# A nanobody against the ribonuclease P protein component

The starting design is a nanobody that sits across the exposed strands of the ribonuclease P protein component, with CDR2 along a strand edge and CDR3 reaching over the sheet to a neighbouring helix.

Target sequence: MIRETRLRRREDFQRVLSAGRSKSDSLLILKTAPGSTESSRIGIVTSKKLGCAVVRNRVRRRLREILRKAEIKNSIDAVFIARSSAASVPFAELEASACNLMKRVGLVSS

Starting nanobody: QVQLQESGGGLVQAGGSLRLSCAVSGSLSSNTAMDWYRQAPGKQRELVASLFSNGDTDYADSVKGRFTITRDNAKNTVYLQMNSLKPEDTAVYYCHADDIDISAGLTIYEYWGQGTQVTVSS

This is the structural model for those sequences.
């Protein structure tokens, strides 16, 4: 299993944000596009309305932990977008949202 | 300075239809999620439908097959067509947008409308 890496370049974020597969719930939006590398690349975008930098970084860390446990398919570029309500929920609720969206958008097998 | 203004709410009998409108004033980026939320008395606000800039849509399970979100780019307006309405659809419906501006370091701007009341009588 090839470990996912981080999506970092602005032009890659733009391409994924404009691409074809999008799913959402009240906590997260997840967008995917075909990747250009064998390993998948995952970006995380947070709103300043989530809170201060400490709060936004906690949401990022929680999403990264969820991703670490997931069986992510190869060669997909994806962006998680944390909506304003994502900061105020328990980890289990954020995990349920992220896992559900990953299944629905096709980032994971089952 | 983006503003969202809902209209089209009202009283309707169960089984009926309404179309809600959300007029958008100002400019949104090419990376926007347009949403409808609703809030029933005594309940948490819930996401009902989403429309993405690429045309993808997503719906809450409770409204799938009955509600349709669309847009008219010429009028800068988003619609929620609500068919086969049930008393449990009674709520204030809110237009919402998350506008992702990648030119400013991946900034997300959030906008809410004031809401429009939908009441479904049995």
């Amino acid at each position: 299993m090839i470990r996912e890496t981080r999506l970092r370049r602005r032009e890659d974020f733009q391409r994924v944000l404009s691409a074809g597969r999008s799913k959402s719930d009240s906590l997260l939006i997840l967008k995917t596009a075909p990747g250009s590398t064998e390993s998948s690349r995952i970006g995380i975008v947070t709103s300043k309305k989530l809170g201060c930098a400490v709060v936004r970084n906690r949401v990022r860390r929680r999403l990264r932990e969820i991703l670490r446990k997931a069986e992510i398919k190869n060669s997909i570029d994806a962006v998680f977008i944390a909506r304003s309500s994502a900061a105020s929920v328990p980890f289990a609720e954020l995990e349920a949202s992220a896992c559900n969206l990953m299944k629905r958008v096709g980032l994971v097998s089952s | 300075q983006v503003q969202l203004q809902e209209s089209g709410g009202g009283l309707v009998q169960a089984g009926g239809s309404l179309r809600l409108s959300c007029a958008v004033s100002g400019s949104l980026s090419s990376n926007t999620a347009m949403d409808w939320y609703r809030q029933a008395p005594g309940k948490q606000r819930e996401l009902v439908a989403s429309l993405f800039s690429n045309g993808d849509t997503d719906y809450a399970d409770s409204v799938k097959g009955r509600f349709t979100i669309t847009r008219d780019n010429a009028k800068n307006t988003v619609y929620l067509q609500m068919n086969s309405l049930k008393p449990e659809d009674t709520a204030v419906y809110y237009c919402h947008a998350d506008d992702i501006d990648i030119s400013a370091g991946l900034t997300i701007y959030e906008y809410w409308g004031q809401g429009t009341q939908v009441t479904v009588s049995s």

Numbering is sequential along each chain, not by an antibody scheme. In CDR2, the binder's Phe52 rests on the target's Ser22, Ser24 and Ile29, and its Asp58 pairs with the target's Arg104. Its Asp35 and Asp98 both form salt bridges with the target's Arg83, while the isoleucines and leucine of CDR3 cover the target's Phe13, Leu17, Val45 and Ile81.

Every structure and outcome here is a computational prediction, with nothing measured in the lab. Each round edits the incumbent, the best design so far, and is judged against it.

## CDR2 and the strand edge

Round 1 combines phenylalanine 52 to asparagine with aspartate 58 to tyrosine, and the predicted interaction suffers badly. Asn52 trades the ring's broad packing for a hydrogen bond to the target's Ser22. Tyr58 lies against the target's Ser24 and Asp25, giving up the Arg104 salt bridge and a bond to the Ser24 backbone. Nearby contacts shift too, and neither edit can be blamed alone.

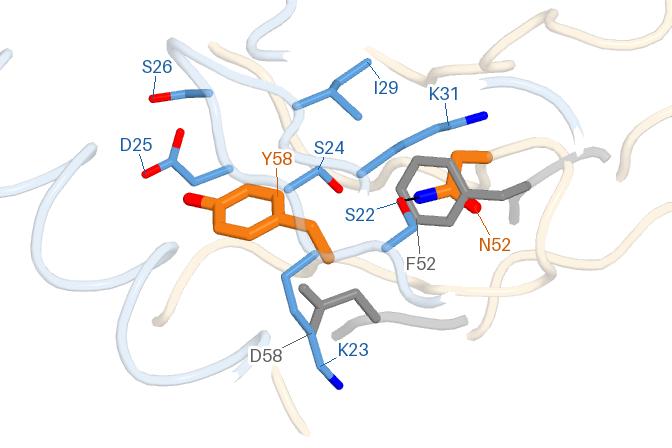
Phenylalanine 52 to asparagine and aspartate 58 to tyrosine near the target's Ser22, Ser24 and Asp25, with old side chains gray, new ones orange and target residues blue. Each close-up shows one of several predicted models, with close polar atoms joined by dashes; the discussion ignores those that don't recur across predictions.

Round 2 tries aspartate 58 to leucine alone. In a word, the prediction is worse, and by a long way. The variant has no reliable placement on the target, so there are no new contacts to read. A bulkier, greasy side chain plausibly fits poorly between the target's Ser24 and Arg104.

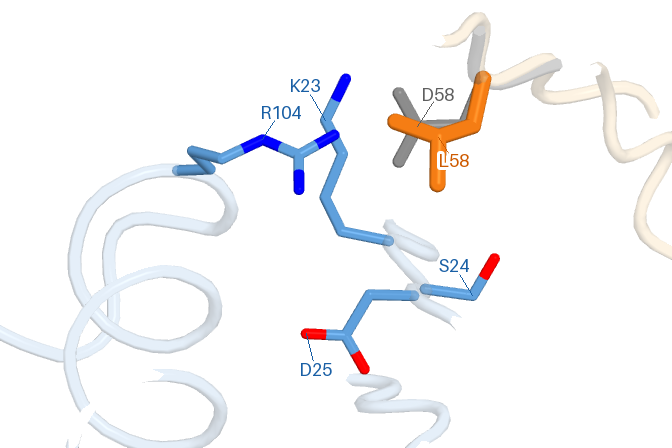
Aspartate 58 to leucine, laid onto the earlier design's pose, near the target's Ser24 and Arg104.

Once aspartate 58 to histidine is introduced in round 3, the modelled interaction weakens sharply. Again the binder's position is too uncertain to interpret. Histidine can hydrogen-bond, so polarity alone seems insufficient; its ring may be too large. The starting design remains the incumbent.

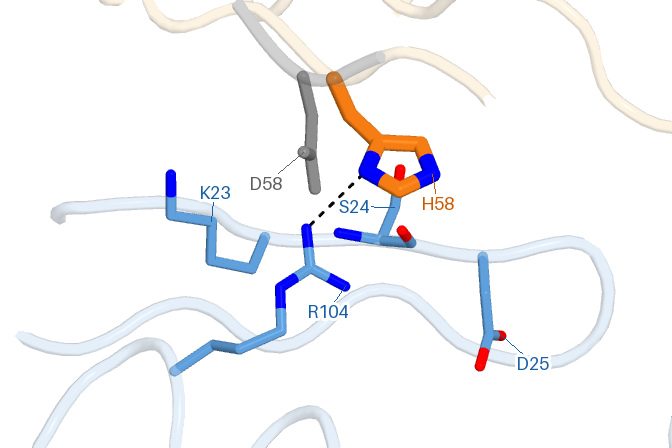
Aspartate 58 to histidine near the target's Ser24 and Arg104.

## CDR3 on the sheet

Round 4, isoleucine 108 to leucine, is predicted to strengthen binding, and the edit is carried forward. Ile108 packs on the target's Val45, Thr46, Ser47 and Ile81. Leu108 keeps the last two contacts and forms main-chain hydrogen bonds with the target's Thr46 and Lys48, while the binder's Glu110 reaches the target's Arg83. Moving the side-chain branch away from the backbone may let the loop settle more comfortably.

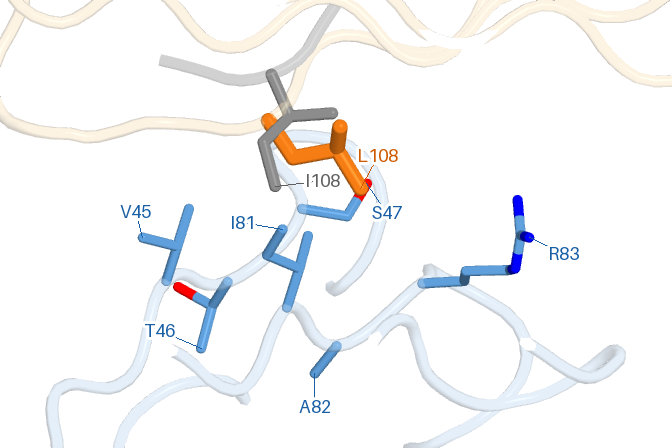
Isoleucine 108 to leucine among the target's Val45, Thr46, Ser47 and Ile81.

## Around the target's Arg21 and Arg83

Round 5 pairs aspartate 56 to glutamate with histidine 96 to threonine. The predicted interaction benefits, and both edits join the incumbent. Asp56 only grazes the target in the preceding model, whereas the longer Glu56 lies against the target's Arg21 and bonds to its Ser22 backbone. Thr96 has no lasting contact, but with the histidine gone, the binder's Tyr37 and Leu108 engage the target's Arg83. This round cannot apportion the credit.

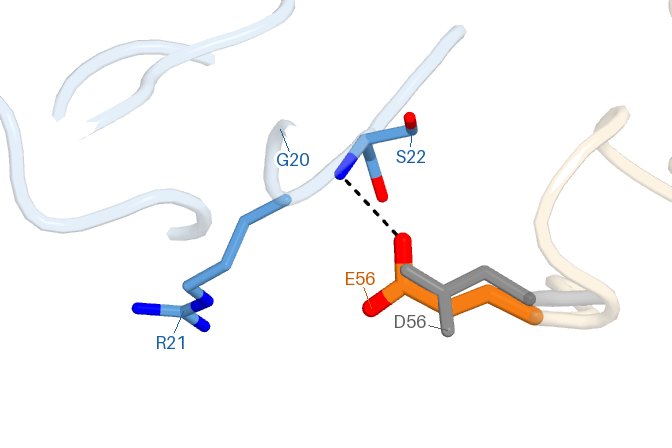
Aspartate 56 to glutamate beside the target's Gly20, Arg21 and Ser22.

Round 6 is aspartate 98 to asparagine, and my one-word summary of the prediction is better. The residue still packs on the target's Ile29, and its salt bridge to the target's Arg83 becomes a hydrogen bond. Elsewhere, the binder's Phe52 regains Ile29 and its Thr107 bonds to the target's Arg56. A neutral amide is probably cheaper to bury beside an isoleucine, especially with the binder's Asp35 available to balance Arg83. Asn98 is kept.

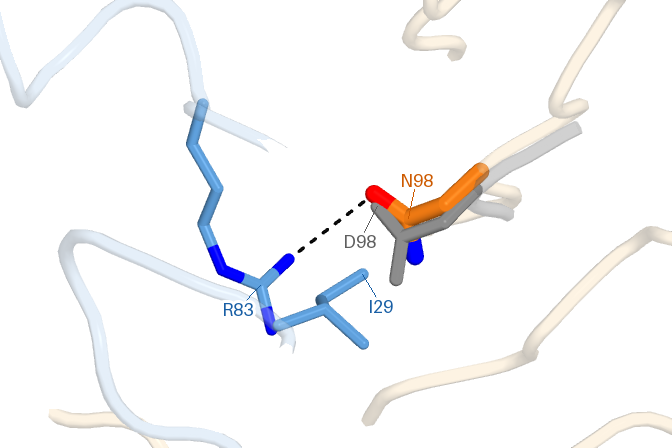
Aspartate 98 to asparagine beside the target's Ile29 and Arg83.

## The loop tips and the target's first helix

With asparagine 54 to threonine in round 7, the modelled interaction persists essentially unaltered. A hydrogen bond to the backbone of the target's Gly20 gives way to packing on its Ala19. The exchange looks even at this CDR2 tip, and the incumbent keeps asparagine.

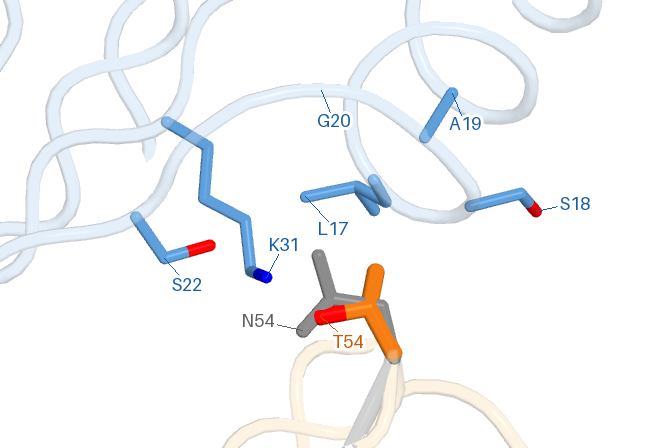
Asparagine 54 to threonine near the target's Ala19 and Gly20.

Round 8, asparagine 98 to glycine with isoleucine 102 to leucine, is expected to weaken binding. Gly98 has no side chain to offer the target's Ile29 or Arg83. Leu102 stays on the target's Arg10, Phe13 and Gln14 but leaves Leu17, and the binder's Asn31 also lets go of that helix. Either edit could be responsible, and both are dropped.

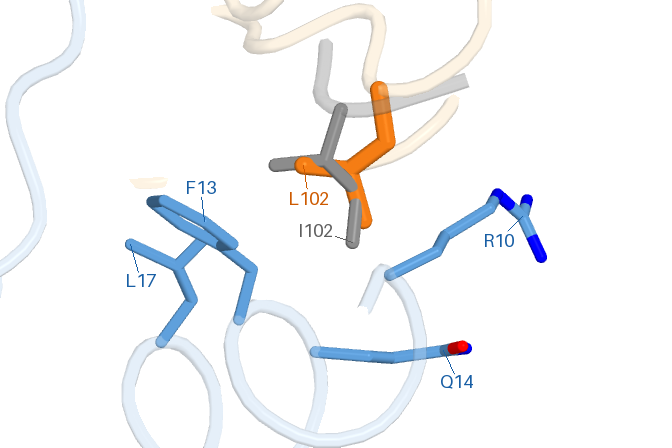
Isoleucine 102 to leucine against the target's Arg10, Phe13, Gln14 and Leu17.

Round 9 brings glutamate 56 to aspartate and leucine 106 to proline, and the predicted interaction is largely unaffected. Asp56 falls out of contact with the target's Arg21 and Ser22. Pro106 still covers the target's Phe13 and Val45 but loses the main-chain bond to Thr46, as one might expect without an amide hydrogen. Compact nonpolar cover may be enough here. The incumbent stands.

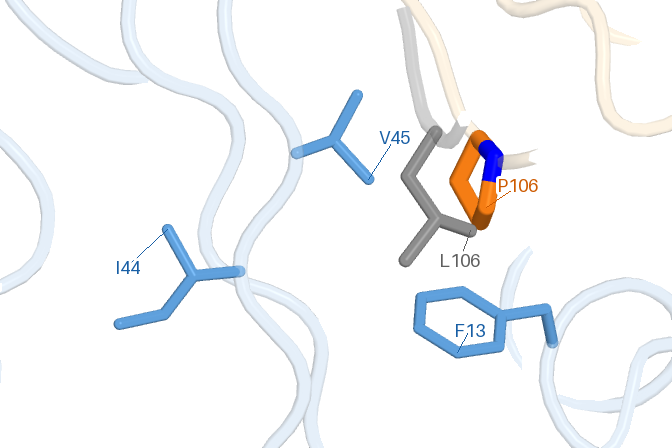
Leucine 106 to proline beside the target's Phe13, Ile44 and Val45.

For serine 103 to histidine in round 10, the word for the prediction is neutral. Serine only brushes the target's Arg10, while histidine packs against it. Contact with a flexible surface arginine probably buys little, and the edit is not kept.

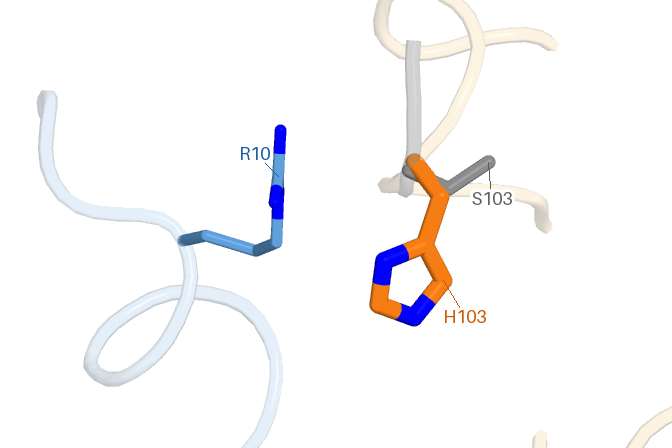
Serine 103 to histidine next to the target's Arg10.

## Beside the target's Arg104

When round 11 introduces aspartate 58 to serine, the computed interaction holds about steady. The salt bridge to the target's Arg104 disappears, and serine hardly reaches its Ser24. The charge therefore looks dispensable in this incumbent, suggesting that leucine and histidine suffer from bulk, although they are tested in the starting design. Asp58 stays.

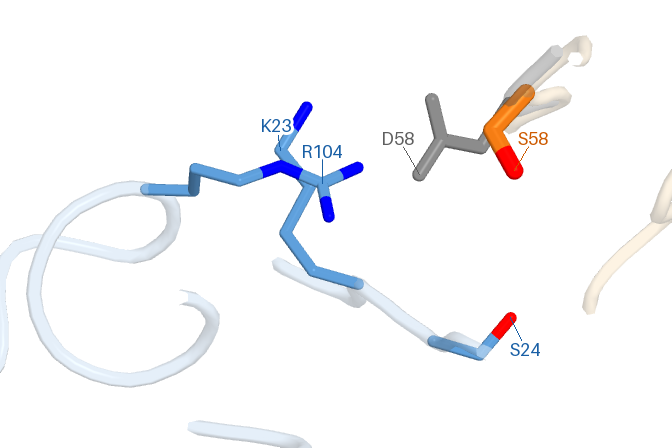
Aspartate 58 to serine near the target's Lys23, Ser24 and Arg104.

## The nonpolar patch under CDR3

Round 12, leucine 106 to tyrosine with leucine 108 to isoleucine, lowers predicted binding and is set aside. Tyr106 touches the target's Phe13 but loses Val45 and the Thr46 bond. Ile108 loses the target's Arg83 yet retains both main-chain bonds, so those are not unique to leucine. Round 4 suggests the reversal contributes, leaving tyrosine's share uncertain.

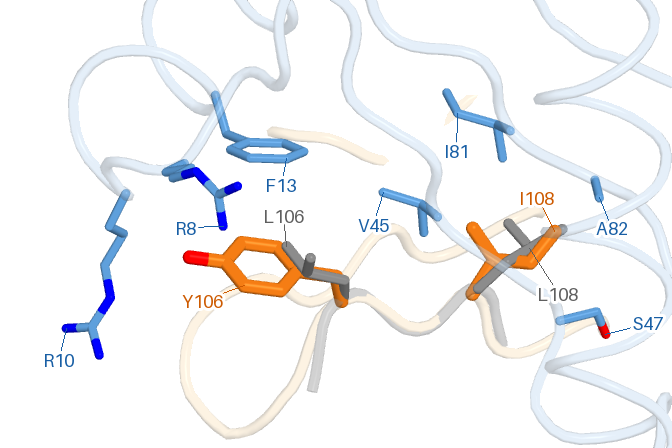
Leucine 108 to isoleucine and leucine 106 to tyrosine, with the target's Phe13, Val45, Ser47 and Ile81.

In round 13, with isoleucine 100 to leucine and glycine 105 to serine, the modelled interaction suffers. Leu100 meets the same target residues as isoleucine: Leu17, Val45 and Ile81. Position 105 loses a glancing touch on the target's Arg56, and the binder's Leu108 slips off Arg83. These small shifts hardly explain the result, though the loop may need glycine's flexibility. Neither edit is kept.

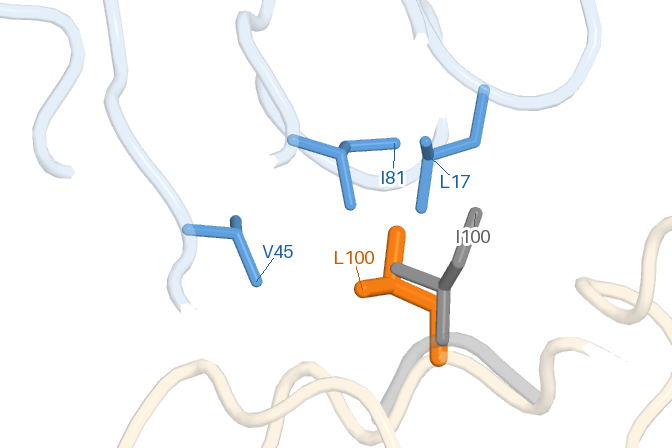
Isoleucine 100 to leucine against the target's Leu17, Val45 and Ile81.

Round 14 combines asparagine 98 to leucine with leucine 108 to proline, and the prediction, put briefly, is worse. Leu98 packs on the target's Ile29 and Ile81 but cannot hydrogen-bond to Arg83. Pro108 keeps the main-chain bond to the target's Lys48 and loses the one to Thr46. Added packing apparently fails to repay the lost polar contacts, though the edits cannot be separated. The incumbent is unchanged.

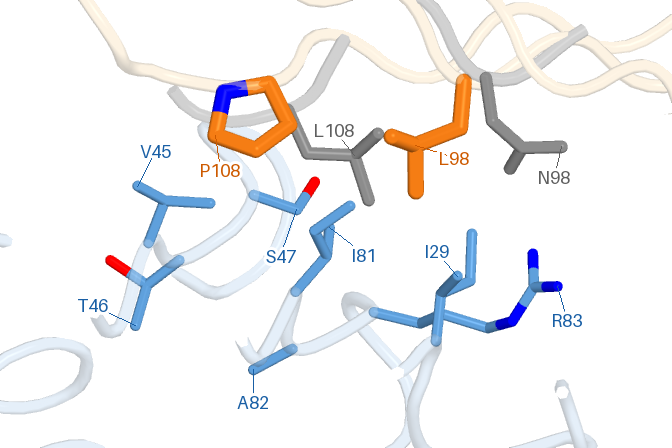
Leucine 108 to proline and asparagine 98 to leucine, with the target's Ile29, Thr46, Ile81 and Arg83.

Once leucine 108 to tyrosine is made in round 15, the predicted interaction weakens. Tyr108 itself looks well placed, keeping both main-chain bonds and adding a hydrogen bond to the backbone of the target's Ala82. However, the binder's Asn98 loses the target's Ile29 and Arg83, and its Ile100 leaves Val45. The ring seems to gain contacts at its neighbours' expense, so leucine stays.

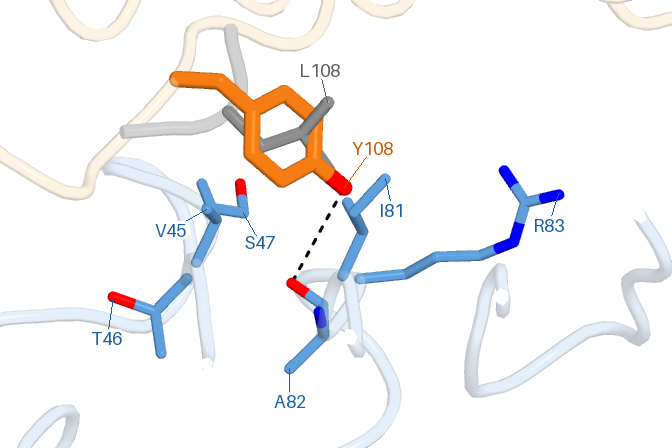
Leucine 108 to tyrosine among the target's Val45, Thr46, Ile81, Ala82 and Arg83.

## The CDR2 rim and the CDR3 stem

Round 16, glutamate 56 to aspartate alone, leaves predicted binding about as it is. The shorter side chain gives up packing on the target's Arg21 and hydrogen bonds to its Ser22 at no evident cost. That hints that Thr96 matters more in round 5, although it is never tested alone. The incumbent keeps Glu56.

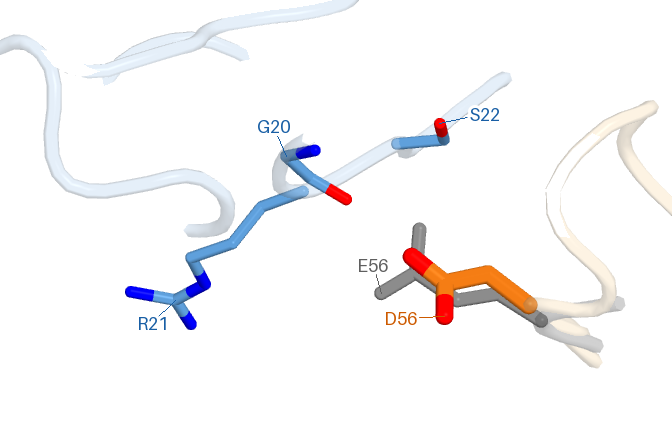
Glutamate 56 to aspartate beside the target's Gly20, Arg21 and Ser22.

With leucine 108 to tryptophan in round 17, the computed interaction suffers heavily, and the edit is discarded. The indole extends to the target's Ile29, but the main-chain bond to Thr46 goes. The binder's Asn98, Ile100 and Asn31 also lose packing on the target's Ile29, Val45 and Leu17, respectively. This looks like tyrosine's crowding in a more severe form.

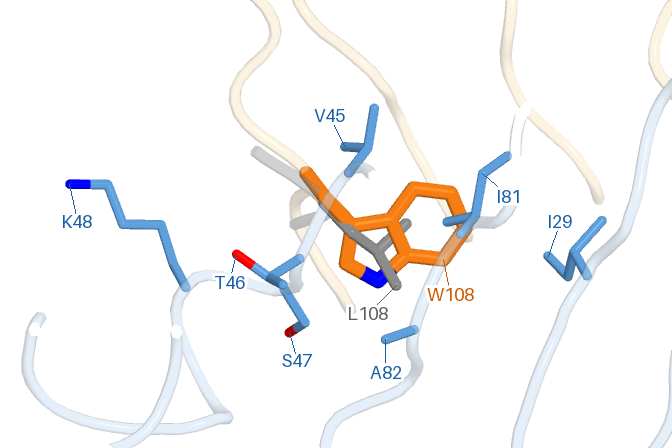
Leucine 108 to tryptophan among the target's Ile29, Thr46, Ser47, Lys48 and Ile81.

Round 18 is glutamate 56 to glutamine, which I would sum up as neutral in the prediction. Gln56 still lies on the target's Arg21 and bonds to the backbone of Ser22, now also reaching that of Gly20. Neither charge nor length seems critical at this position, and the incumbent stands.

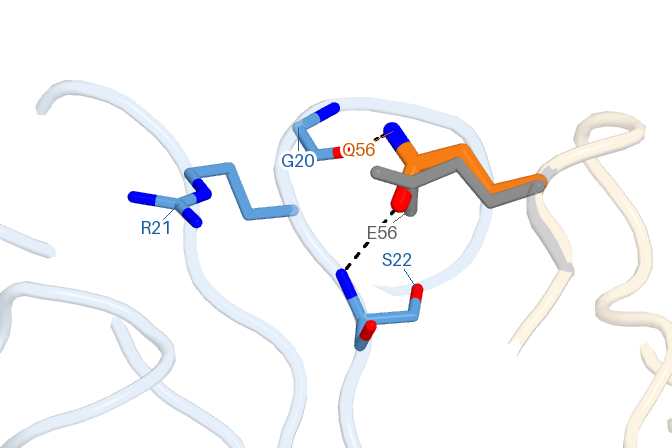
Glutamate 56 to glutamine beside the target's Gly20, Arg21 and Ser22.

After glutamate 110 to aspartate in round 19, the modelled interaction weakens. Glu110 hydrogen-bonds to the target's Ser47 and to both the side chain and backbone of Ser84. Asp110 loses these and gains a salt bridge to the target's Lys49, which both residues already touch. Glutamate's reach into the serines appears to be worth more than that ion pair, so it stays.

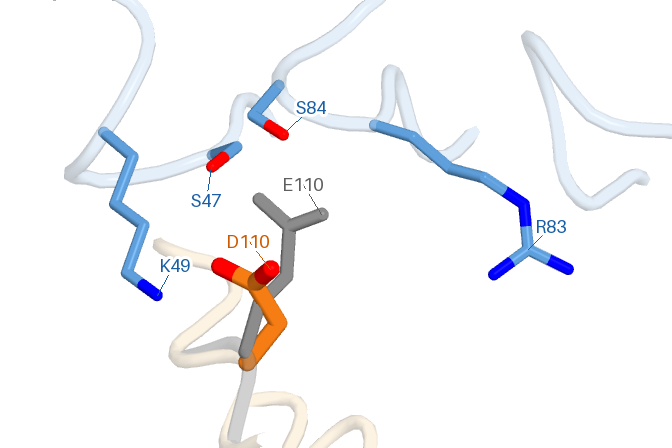
Glutamate 110 to aspartate near the target's Ser47, Lys49, Arg83 and Ser84.

## What this target wants

The best design overall comes from round 6 and carries isoleucine 108 to leucine, aspartate 56 to glutamate, histidine 96 to threonine and aspartate 98 to asparagine. Its interface is modelled with confidence, and its predicted binding is far better than that of the starting design.

Final nanobody: QVQLQESGGGLVQAGGSLRLSCAVSGSLSSNTAMDWYRQAPGKQRELVASLFSNGETDYADSVKGRFTITRDNAKNTVYLQMNSLKPEDTAVYYCTANDIDISAGLTLYEYWGQGTQVTVSS

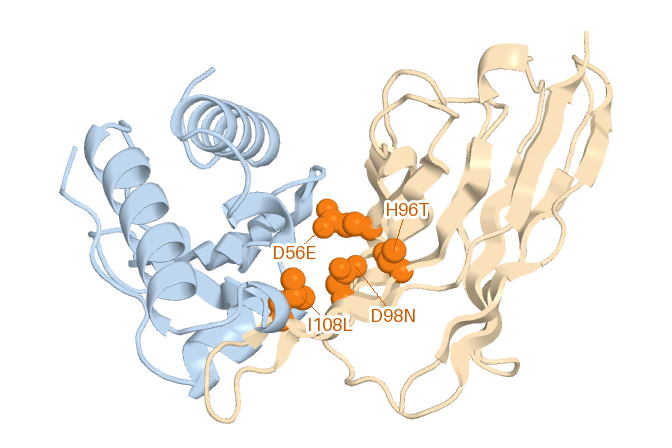
The whole final complex, with the target pale blue, the binder pale orange and side chains that differ from the start as orange spheres.

The predictions favor a binder whose CDR3 covers the target's Phe13, Leu17, Val45 and Ile81 with medium-sized aliphatic side chains. Leu108 is the clearest preference, with its backbone paired to the target's Thr46 and Lys48. The binder's Ile100, Ile102 and Leu106 complete this patch, and its Phe52 covers the strand edge, though these four are only changed alongside other edits.

Around that core, the predictions favor polar groups that fit over charge for its own sake: a neutral Asn98 near Asp35 to meet the target's Arg83, Glu110 to reach the target's serines, and a small polar residue at binder position 58. Binder positions 54, 56 and 103 tolerate the substitutions tried. The things to avoid are bulk at 58, aromatic rings at 108 and a shorter acid at 110, along with any edit that adds contacts of its own by displacing its neighbours.